# Side-chain requirements of a minibinder against a bacterial TetR-type protein

A largely helical protein surface poses a particular chemical problem. Most of its backbone groups are already hydrogen-bonded to one another, so a partner must work chiefly with side chains and short loops, covering nonpolar atoms without leaving polar ones buried and unpaired. The site examined here, on a bacterial HTH tetR-type domain-containing protein, was such a surface.

The target had the sequence: MAANESVTEPQRLTPKGRATRDRIVATAAQLMYDHGVAGTSLGDVQKAAGVGASQVYHYFEDKESLIRAVIAYRIHALLTTLGGLDSMEGLRAWRDLLVGTLGQRNCAGGCPVGSLVGELAEPFPECRADLADGFDQWETAIRVGLQAMYDRGDLRRKARPDRLATALLAAVEGGIMLAQVRRDPAPLETALDEVLDRIEDLRPRRAPARQ

The starting minibinder, 72 residues long, had the sequence: MAFAQFSEEERRIAQALADRWAEAHGLPKPQLDVDDDDQAEDLLSFVAQEGPSPEDKAQAQRLLDKLRRLRR

Predicted starting complex, target first:
């Protein structure tokens, strides 16, 4: 489901006000990624975004409302980058992109969305709900691609796109987390390749030399 | 749709802008779909706000302004 845009009232802002709000949110997202949510104060965001203290409070009643906007921002940015998941070639390209991006950062930082779960899910029920909705949307994007493969006959009828999508998302998140902890991309490669190999095994067999 | 009305060169520039932005933010490189105006607008907005250079931000803003005019 789409994020609830009315919670923060961004649609009632002038274009300049919206641009300022977006800059505050993007700045907060980066600081929280680099230093954690607990390690980022509203004052830090104010200074880094180049805004006055009253400007931050103009848009955000408290830190939690800013955190929820950061979650929405990270989810939206992630979903906007997803594409081409409706073919085996696209899935493998996505795997290579994820591993390559991780390697360029020496496995630092983790998933911009997934890294928020550990810090926020227990103390902040509304943030947990937002993150759950975001992962549901992410899983749905994967499922839609696999379903398209299934519908056109690129996967055998026994394939379960819903189960494969869950497994693939878990492989992404678990693989990134383990790669981050170990400073080694191999867990992500292994986890992704096991699921993709399963999907490959579910493709129809070509029979030009068989039967 | 409006993004489909961009020239091939403009679409190639938009793709390159999106690629550099995604890399700078640790995100997978997006595949721009010529038939998805919402995606194009979102990515150009992200680049205009957080692109890795002033040149990328300015170029993304010009393309974003064009896209918005075509979507009216």
């Amino acid at each position: 489901m789409a994020a609830n845009e009315s919670v923060t009232e961004p649609q009632r802002l002038t274009p300049k006000g919206r641009a300022t709000r977006d800059r505050i949110v993007a700045t907060a997202a980066q600081l929280m990624y680099d230093h954690g949510v607990a390690g980022t104060s509203l004052g830090d965001v104010q200074k880094a975004a180049g805004v006055g203290a009253s400007q931050v409070y103009h848009y955000f009643e408290d830190k939690e409302s800013l955190i929820r906007a950061v979650i929405a921002y990270r989810i939206h940015a992630l979903l906007t980058t997803l594409g081409g998941l409706d073919s085996m070639e696209g899935l493998r390209a996505w795997r290579d992109l994820l591993v390559g991006t991780l390697g360029q950062r020496n496995c630092a930082g983790g998933c911009p969305v997934g890294s928020l779960v550990g810090e926020l899910a227990e103390p902040f029920p509304e943030c947990r709900a937002d993150l759950a909705d975001g992962f549901d949307q992410w899983e749905t994007a994967i499922r839609v691609g696999l379903q398209a493969m299934y519908d056109r006959g690129d996967l055998r009828r026994k394939a379960r796109p819903d189960r494969l999508a869950t497994a693939l998302l878990a492989a992404v998140e678990g693989g990134i987390m383990l790669a981050q902890v170990r400073r080694d991309p191999a867990p992500l490669e292994t986890a992704l390749d096991e699921v993709l190999d399963r999907i490959e095994d579910l493709r129809p067999r070509r029979a030009p030399a068989r039967q | 749709m409006a993004f489909a009305q961009f020239s091939e060169e403009e679409r190639r520039i938009a793709q390159a802008l999106a690629d550099r932005w995604a890399e700078a933010h640790g995100l997978p490189k997006p595949q721009l779909d010529v038939d998805d105006d919402d995606q194009a607008e979102d990515l150009l907005s992200f680049v205009a706000q957080e692109g890795p250079s002033p040149e990328d931000k300015a170029q993304a803003q010009r393309l974003l302004d064009k896209l918005r005019r075509l979507r009216r």

All structures and all effects on binding were computed, and none was measured. The starting design could not be placed reliably on the target. At each step, substitutions were made in the best design so far, termed the incumbent, and the variant was compared with it.

## Step 1: H25F and L43H

Together, H25F and L43H made predicted binding weaker. The pair put a nonpolar ring into helix 1 of the binder and a polar one into helix 2. Neither the parent nor the variant adopted a dependable binding mode, so no contacts could explain the difference. The starting design remained the incumbent.

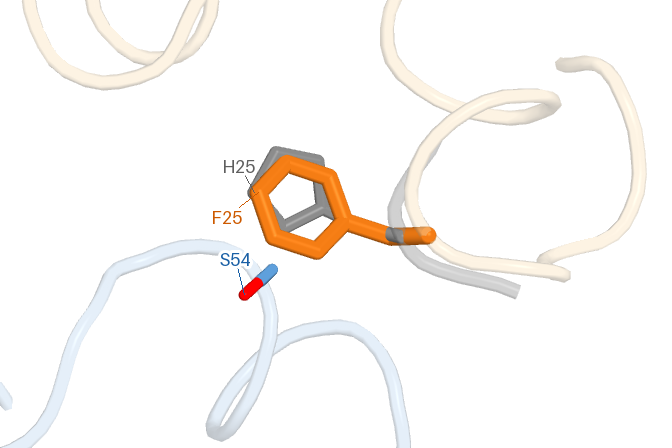
H25F is shown near target S54 with the binders superposed, the old side chain in gray, the new one in orange and the target in blue. In every panel, a dashed line is a polar contact in that particular model; the text goes by what most predictions agree on, which may be fewer bonds.

## Step 2: H25F, P52A and K57R

The H25F, P52A and K57R variant gained predicted affinity and became the incumbent. A defined complex emerged, in which binder F25 lay against target P112, a common pairing of an aromatic face with a proline ring. Binder A52, in a loop, and R57, in helix 3, made no persistent contact with the target. Because H25F had not produced a defined complex alongside L43H, its effect probably depended on its companions, which may have acted through the binder's own conformation.

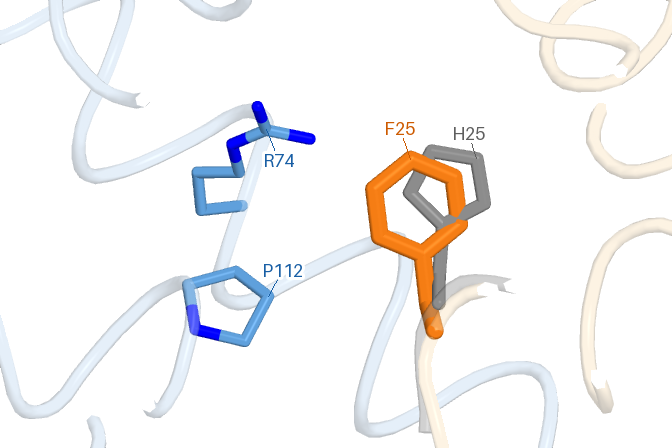
H25F is shown with target R74 and P112, the binders superposed.

## Step 3: E23R and E50Q

Were E23R and E50Q adopted, the target was expected to be held far more weakly. In the incumbent, E23 of helix 1 rested on target L97 and made a backbone hydrogen bond to target T101. Binder E50, in helix 2, formed a salt bridge with target R74 and both packed against and hydrogen-bonded to target Y73. The variant had no reliable placement and was discarded. Neutral glutamine cannot form the salt bridge, although the charge reversal at position 23 may also have contributed.

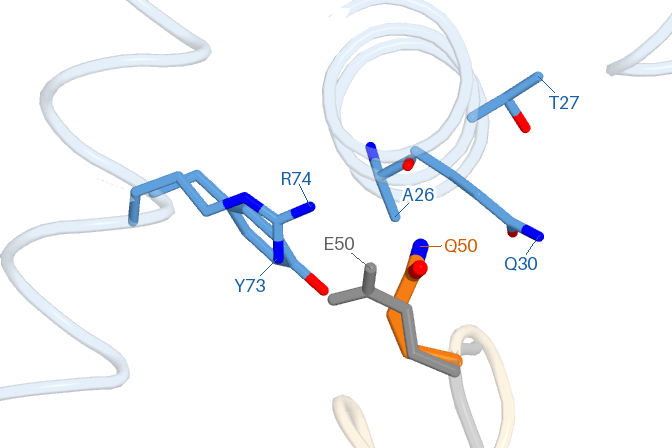
E50Q is overlaid beside target A26, T27, Q30, Y73 and R74.

## Step 4: G26L and L43H

G26L and L43H made modelled binding much stronger, and both were carried forward. Binder G26, in the loop after helix 1, had only grazed target W94, L97, L98 and T101. Leucine settled against target L98, T101 and L102, and made a backbone hydrogen bond to W94. In helix 2, H43 preserved the packing of L43 on target T80 and added a hydrogen bond to T81. Elsewhere, binder E23 gained a hydrogen bond to target T101, while binder D42 ceased to pack against target H76.

Burying leucine among other leucines offered a plausible source of the gain, as did pairing histidine with a threonine, but the two contributions were not separated.

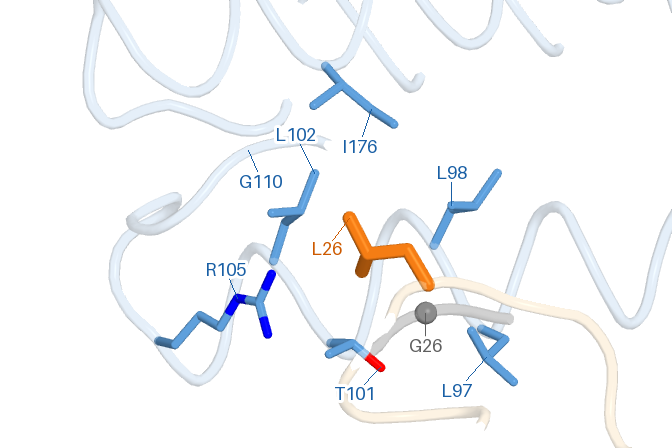
G26L is shown among target L97, L98, T101, L102, R105, G110 and I176.

## Step 5: F25E and Q49L

The F25E and Q49L variant lost much of its computed affinity and was not kept. Binder F25 had covered target P112, and Q49 in helix 2 had rested on target A26; afterwards, no binding mode could be assigned with confidence. A carboxylate is costly to strip of water and would be a poor cover for proline, which made F25E a likely cause, though Q49L could not be excluded.

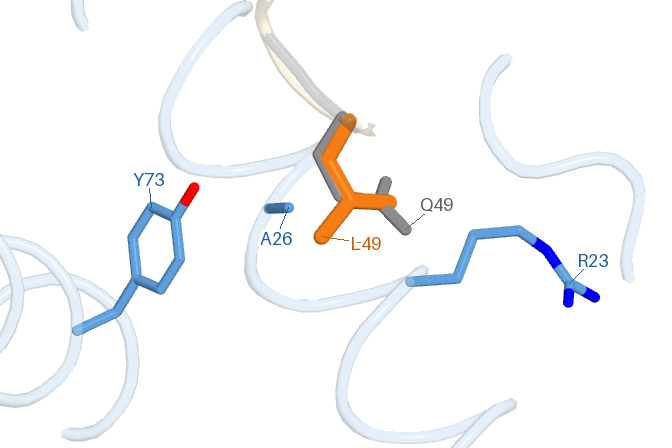
Q49L is overlaid beside target R23, A26 and Y73.

## Step 6: L26Q, P28L and P30Y

With L26Q, P28L and P30Y in place, the target was predicted to be held much less tightly. All lay in the binder loop, where L26 had occupied the target patch around L98 and L102, P28 had met target L82 and W94, and P30 had met target T81. The variant lacked a defined complex, and the incumbent stood. Glutamine presumably suited the nonpolar patch poorly, and removing both prolines may have loosened the loop.

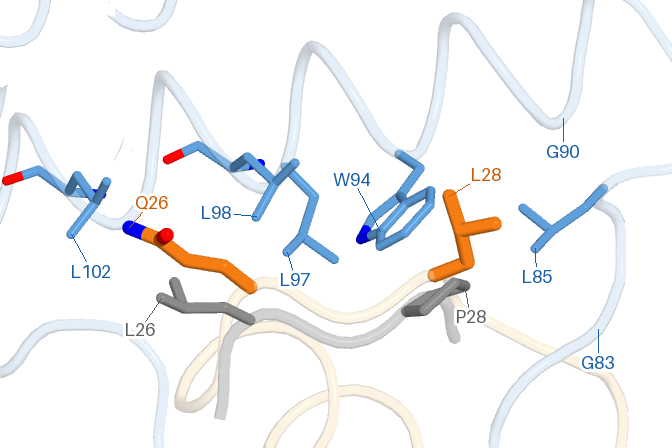
L26Q and P28L are overlaid near target G83, L85, G90, W94, L97, L98 and L102.

## Step 7: F25Y and L26G

F25Y and L26G made predicted binding far weaker and were rejected. Tyrosine added a hydroxyl to the ring that had faced target P112, and glycine removed the side chain that had reached target L98, T101 and L102. No trustworthy placement remained. Glycine at this position had been compatible with a defined complex in step 2, so the missing leucine was perhaps only part of the explanation.

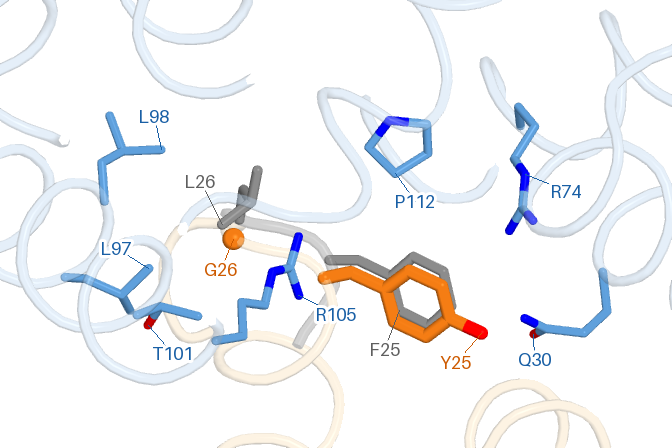
L26G and F25Y are overlaid near target Q30, R74, L97, L98, T101, R105 and P112.

## Step 8: L26W and P28L

The L26W and P28L variant suffered a large loss of modelled affinity and was set aside. Binder L26 and P28 had both engaged target W94, through a backbone hydrogen bond and through packing respectively, whereas the variant found no clear position. Both replacements were hydrophobic, which suggested that nonpolar character alone was insufficient. Tryptophan may have been too bulky, or leucine may have failed to reproduce the compact, rigid shape of proline.

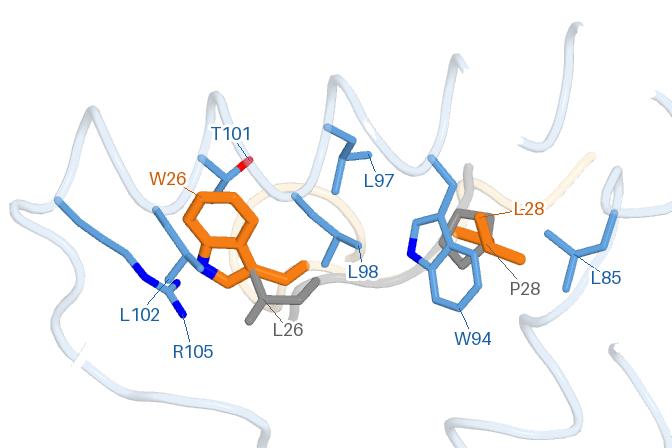
L26W and P28L are overlaid near target L85, W94, L97, L98, T101, L102 and R105.

## Step 9: V34D, D42A and E50Y

Had V34D, D42A and E50Y been adopted, the predicted hold on the target would have been far weaker. Binder D42 had hydrogen-bonded to target H76 and leaned on T80, while binder E50 had engaged target Y73 and R74. The variant sat differently, with A42 brushing target L97 and Y50 lying on target G84 and G90. Loop position 34 had no lasting contact in either design. Removing both acids from helix 2 plausibly released the polar pairings that had oriented it.

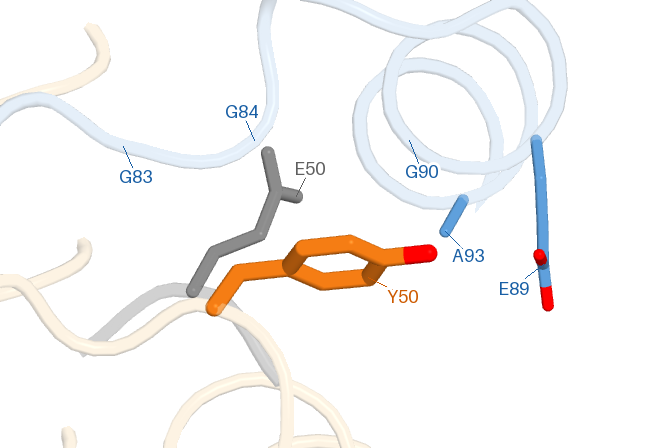
E50Y is shown with target G83, G84, E89, G90 and A93, the binders superposed.

## Step 10: L26F and E50Y

L26F and E50Y made computed binding much weaker, leaving the incumbent unchanged. A rigid ring replaced the branched side chain fitted against target L98, T101 and L102, and the charge facing target R74 was removed. The variant could not be positioned reliably. Since E50Y might have accounted for the loss by itself, the tolerance of position 26 for phenylalanine remained uncertain.

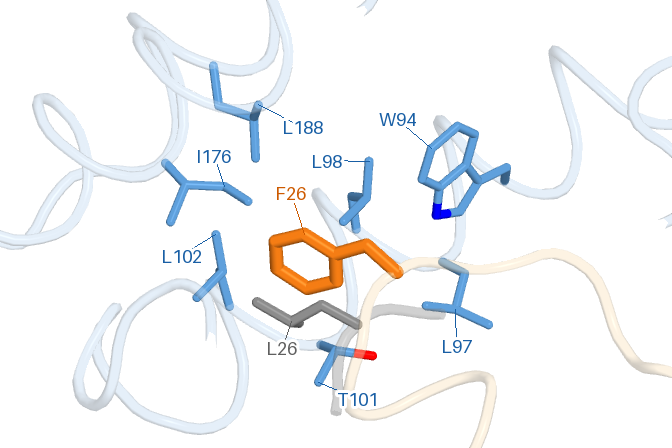
L26F is overlaid among target W94, L97, L98, T101, L102, I176 and L188.

## Step 11: P28W and E50Y

The P28W and E50Y variant lost a great deal of predicted affinity and was dropped. The contacts of binder P28 with target L82 and W94, and of binder E50 with target Y73 and R74, gave way to an ill-defined complex. An indole could have crowded the space that proline occupied, but the loss of the salt bridge was an equally available explanation.

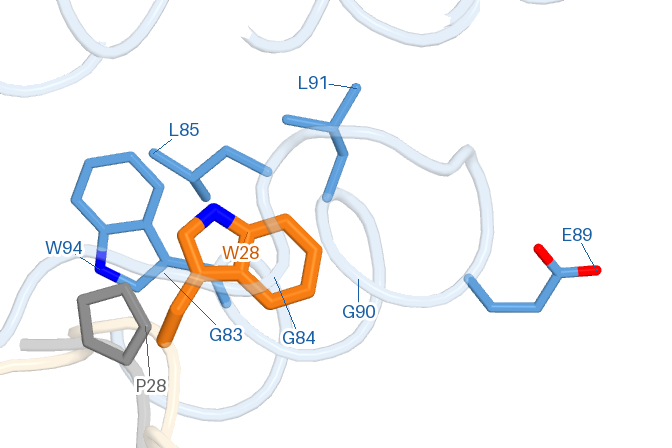
P28W is overlaid near target G83, G84, L85, E89, G90, L91 and W94.

## Step 12: E23N and P28L

Were E23N and P28L accepted, the target was expected to be bound far less tightly. Binder E23 had lain against target L97 and T101 and hydrogen-bonded to the latter, a reach that the shorter asparagine might not match. Binder P28 had again rested on target L82 and W94. The variant had no dependable orientation and was rejected. Every variant containing P28L had now fared poorly, which implicated the proline without isolating it.

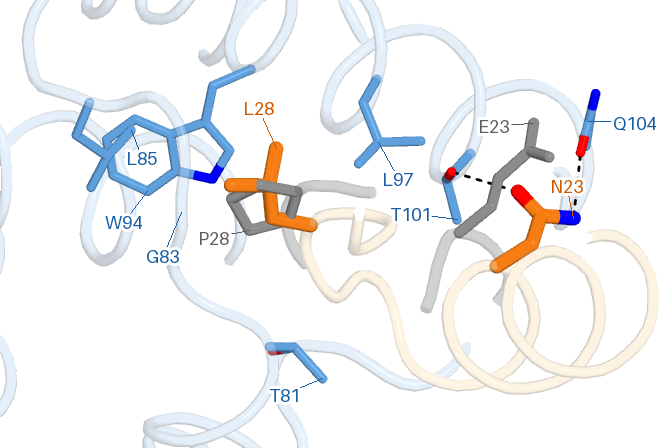
P28L and E23N are shown with target T81, G83, L85, W94, L97, T101 and Q104.

## Step 13: F25N and L26G

F25N and L26G made modelled binding far weaker, and neither was retained. The pair removed the aromatic ring from target P112 and the leucine from target L98, T101 and L102, leaving no well-defined complex. A small amide and a glycine offer little nonpolar surface, so the result was consistent with these adjacent positions serving as a hydrophobic anchor.

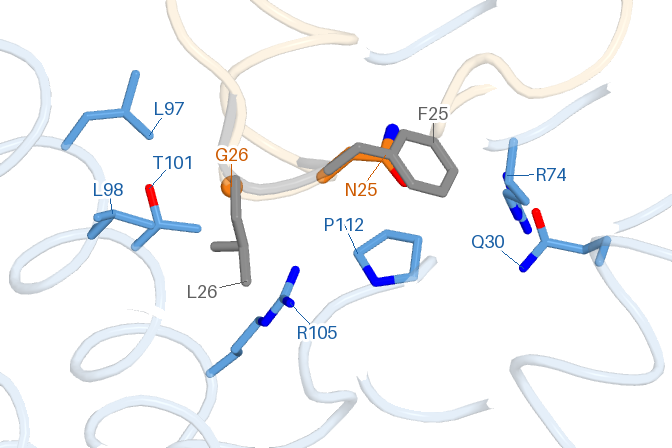
L26G and F25N are overlaid near target Q30, R74, L97, L98, T101, R105 and P112.

## Step 14: K29M and Q31E

The K29M and Q31E variant gained greatly in predicted affinity and became the incumbent. In the binder loop, K29 had only skimmed target L97, whereas M29 packed against target T81. Its neighbours also engaged target G83, P28 through a hydrogen bond between backbones and P30 through packing. Binder E23 meanwhile lost its packing on target L97 and its hydrogen bond to T101.

Methionine has much of the length of lysine without its charge, and may have let the loop lie closer to the target. Position 31 made no consistent contact before or after, although an indirect contribution from Q31E remained possible.

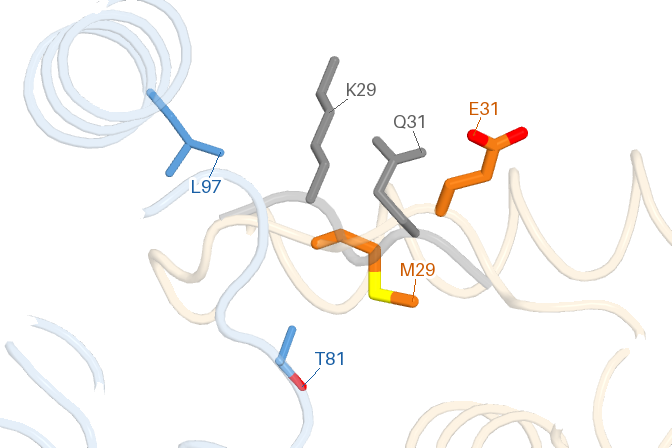
K29M and Q31E are shown with target T81 and L97.

## Step 15: Q49R and E50Y

With Q49R and E50Y introduced, the target was predicted to be held much more weakly. Binder Q49 had touched target A26, and E50 had paired with target Y73 and R74. The variant bound in another arrangement, in which R49 formed a salt bridge with target E89, and Y50 lay on target G84, L85 and G90, hydrogen-bonding to the G90 backbone. These new contacts apparently did not compensate for the interface given up, and the incumbent was kept.

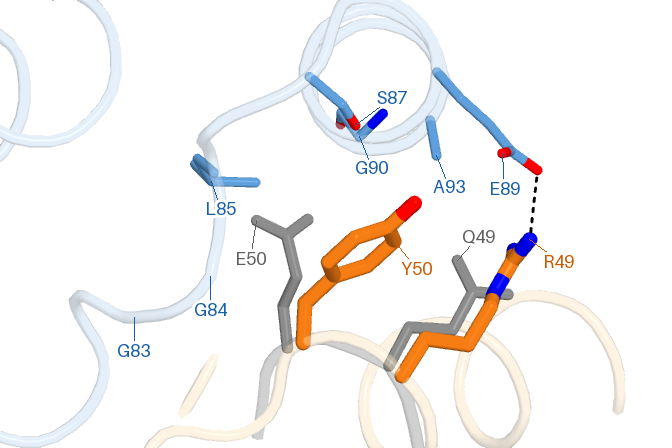
E50Y and Q49R are shown with target G83, G84, L85, S87, E89, G90 and A93, the binders superposed.

## Step 16: A22Y, L27F and D42N

A22Y, L27F and D42N made computed binding far weaker and were discarded. Binder A22 in helix 1 had scarcely reached target T81, loop residue L27 had sat against target L78 and T81, and D42 had packed against and hydrogen-bonded to target H76. The variant gave no reliable complex. Larger rings may have crowded target T81, or the neutral amide may have been a poorer partner for the histidine.

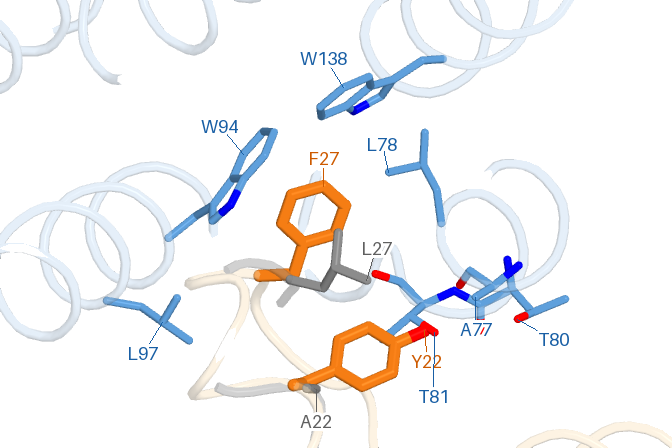
L27F and A22Y are overlaid near target A77, L78, T80, T81, W94, L97 and W138.

## The resulting design and its interface

The best design overall was that of step 14, which carried H25F, G26L, K29M, Q31E, L43H, P52A and K57R. Its interface was modelled with confidence, and its predicted binding was far stronger than that of the start.

Its sequence was: MAFAQFSEEERRIAQALADRWAEAFLLPMPELDVDDDDQAEDHLSFVAQEGASPEDRAQAQRLLDKLRRLRR

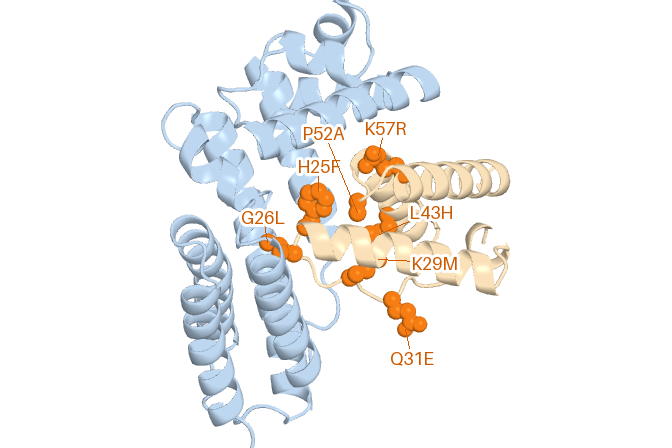
The whole final complex is shown with the target in pale blue, the binder in pale orange and the side chains that differ from the start as orange spheres.

Because substitutions were always made in groups, the preferences of individual positions remained inferences. The predictions favored a largely nonpolar stretch running from helix 1 into the binder loop. It comprised phenylalanine at 25 against target P112, leucine at 26 against target L98, T101 and L102, and leucine at 27 against target L78 and T81. Prolines at 28 and 30, flanking an uncharged methionine, covered target T81, L82, G83 and W94. Binder W21 on target A77 and T81, the backbone bond from binder A24 to target R105, and binder F46 on target Y73, H76 and A77 also formed part of the interface, but were never varied.

On helix 2, the predictions favored matched polar partners: aspartate at 42 for target H76, histidine at 43 for target T80 and T81, and glutamate at 50 for target Y73 and R74. They disfavored variants that made position 25 more polar, put glycine, an amide or an aromatic ring at 26, replaced the proline at 28, or removed the negative charge at 50.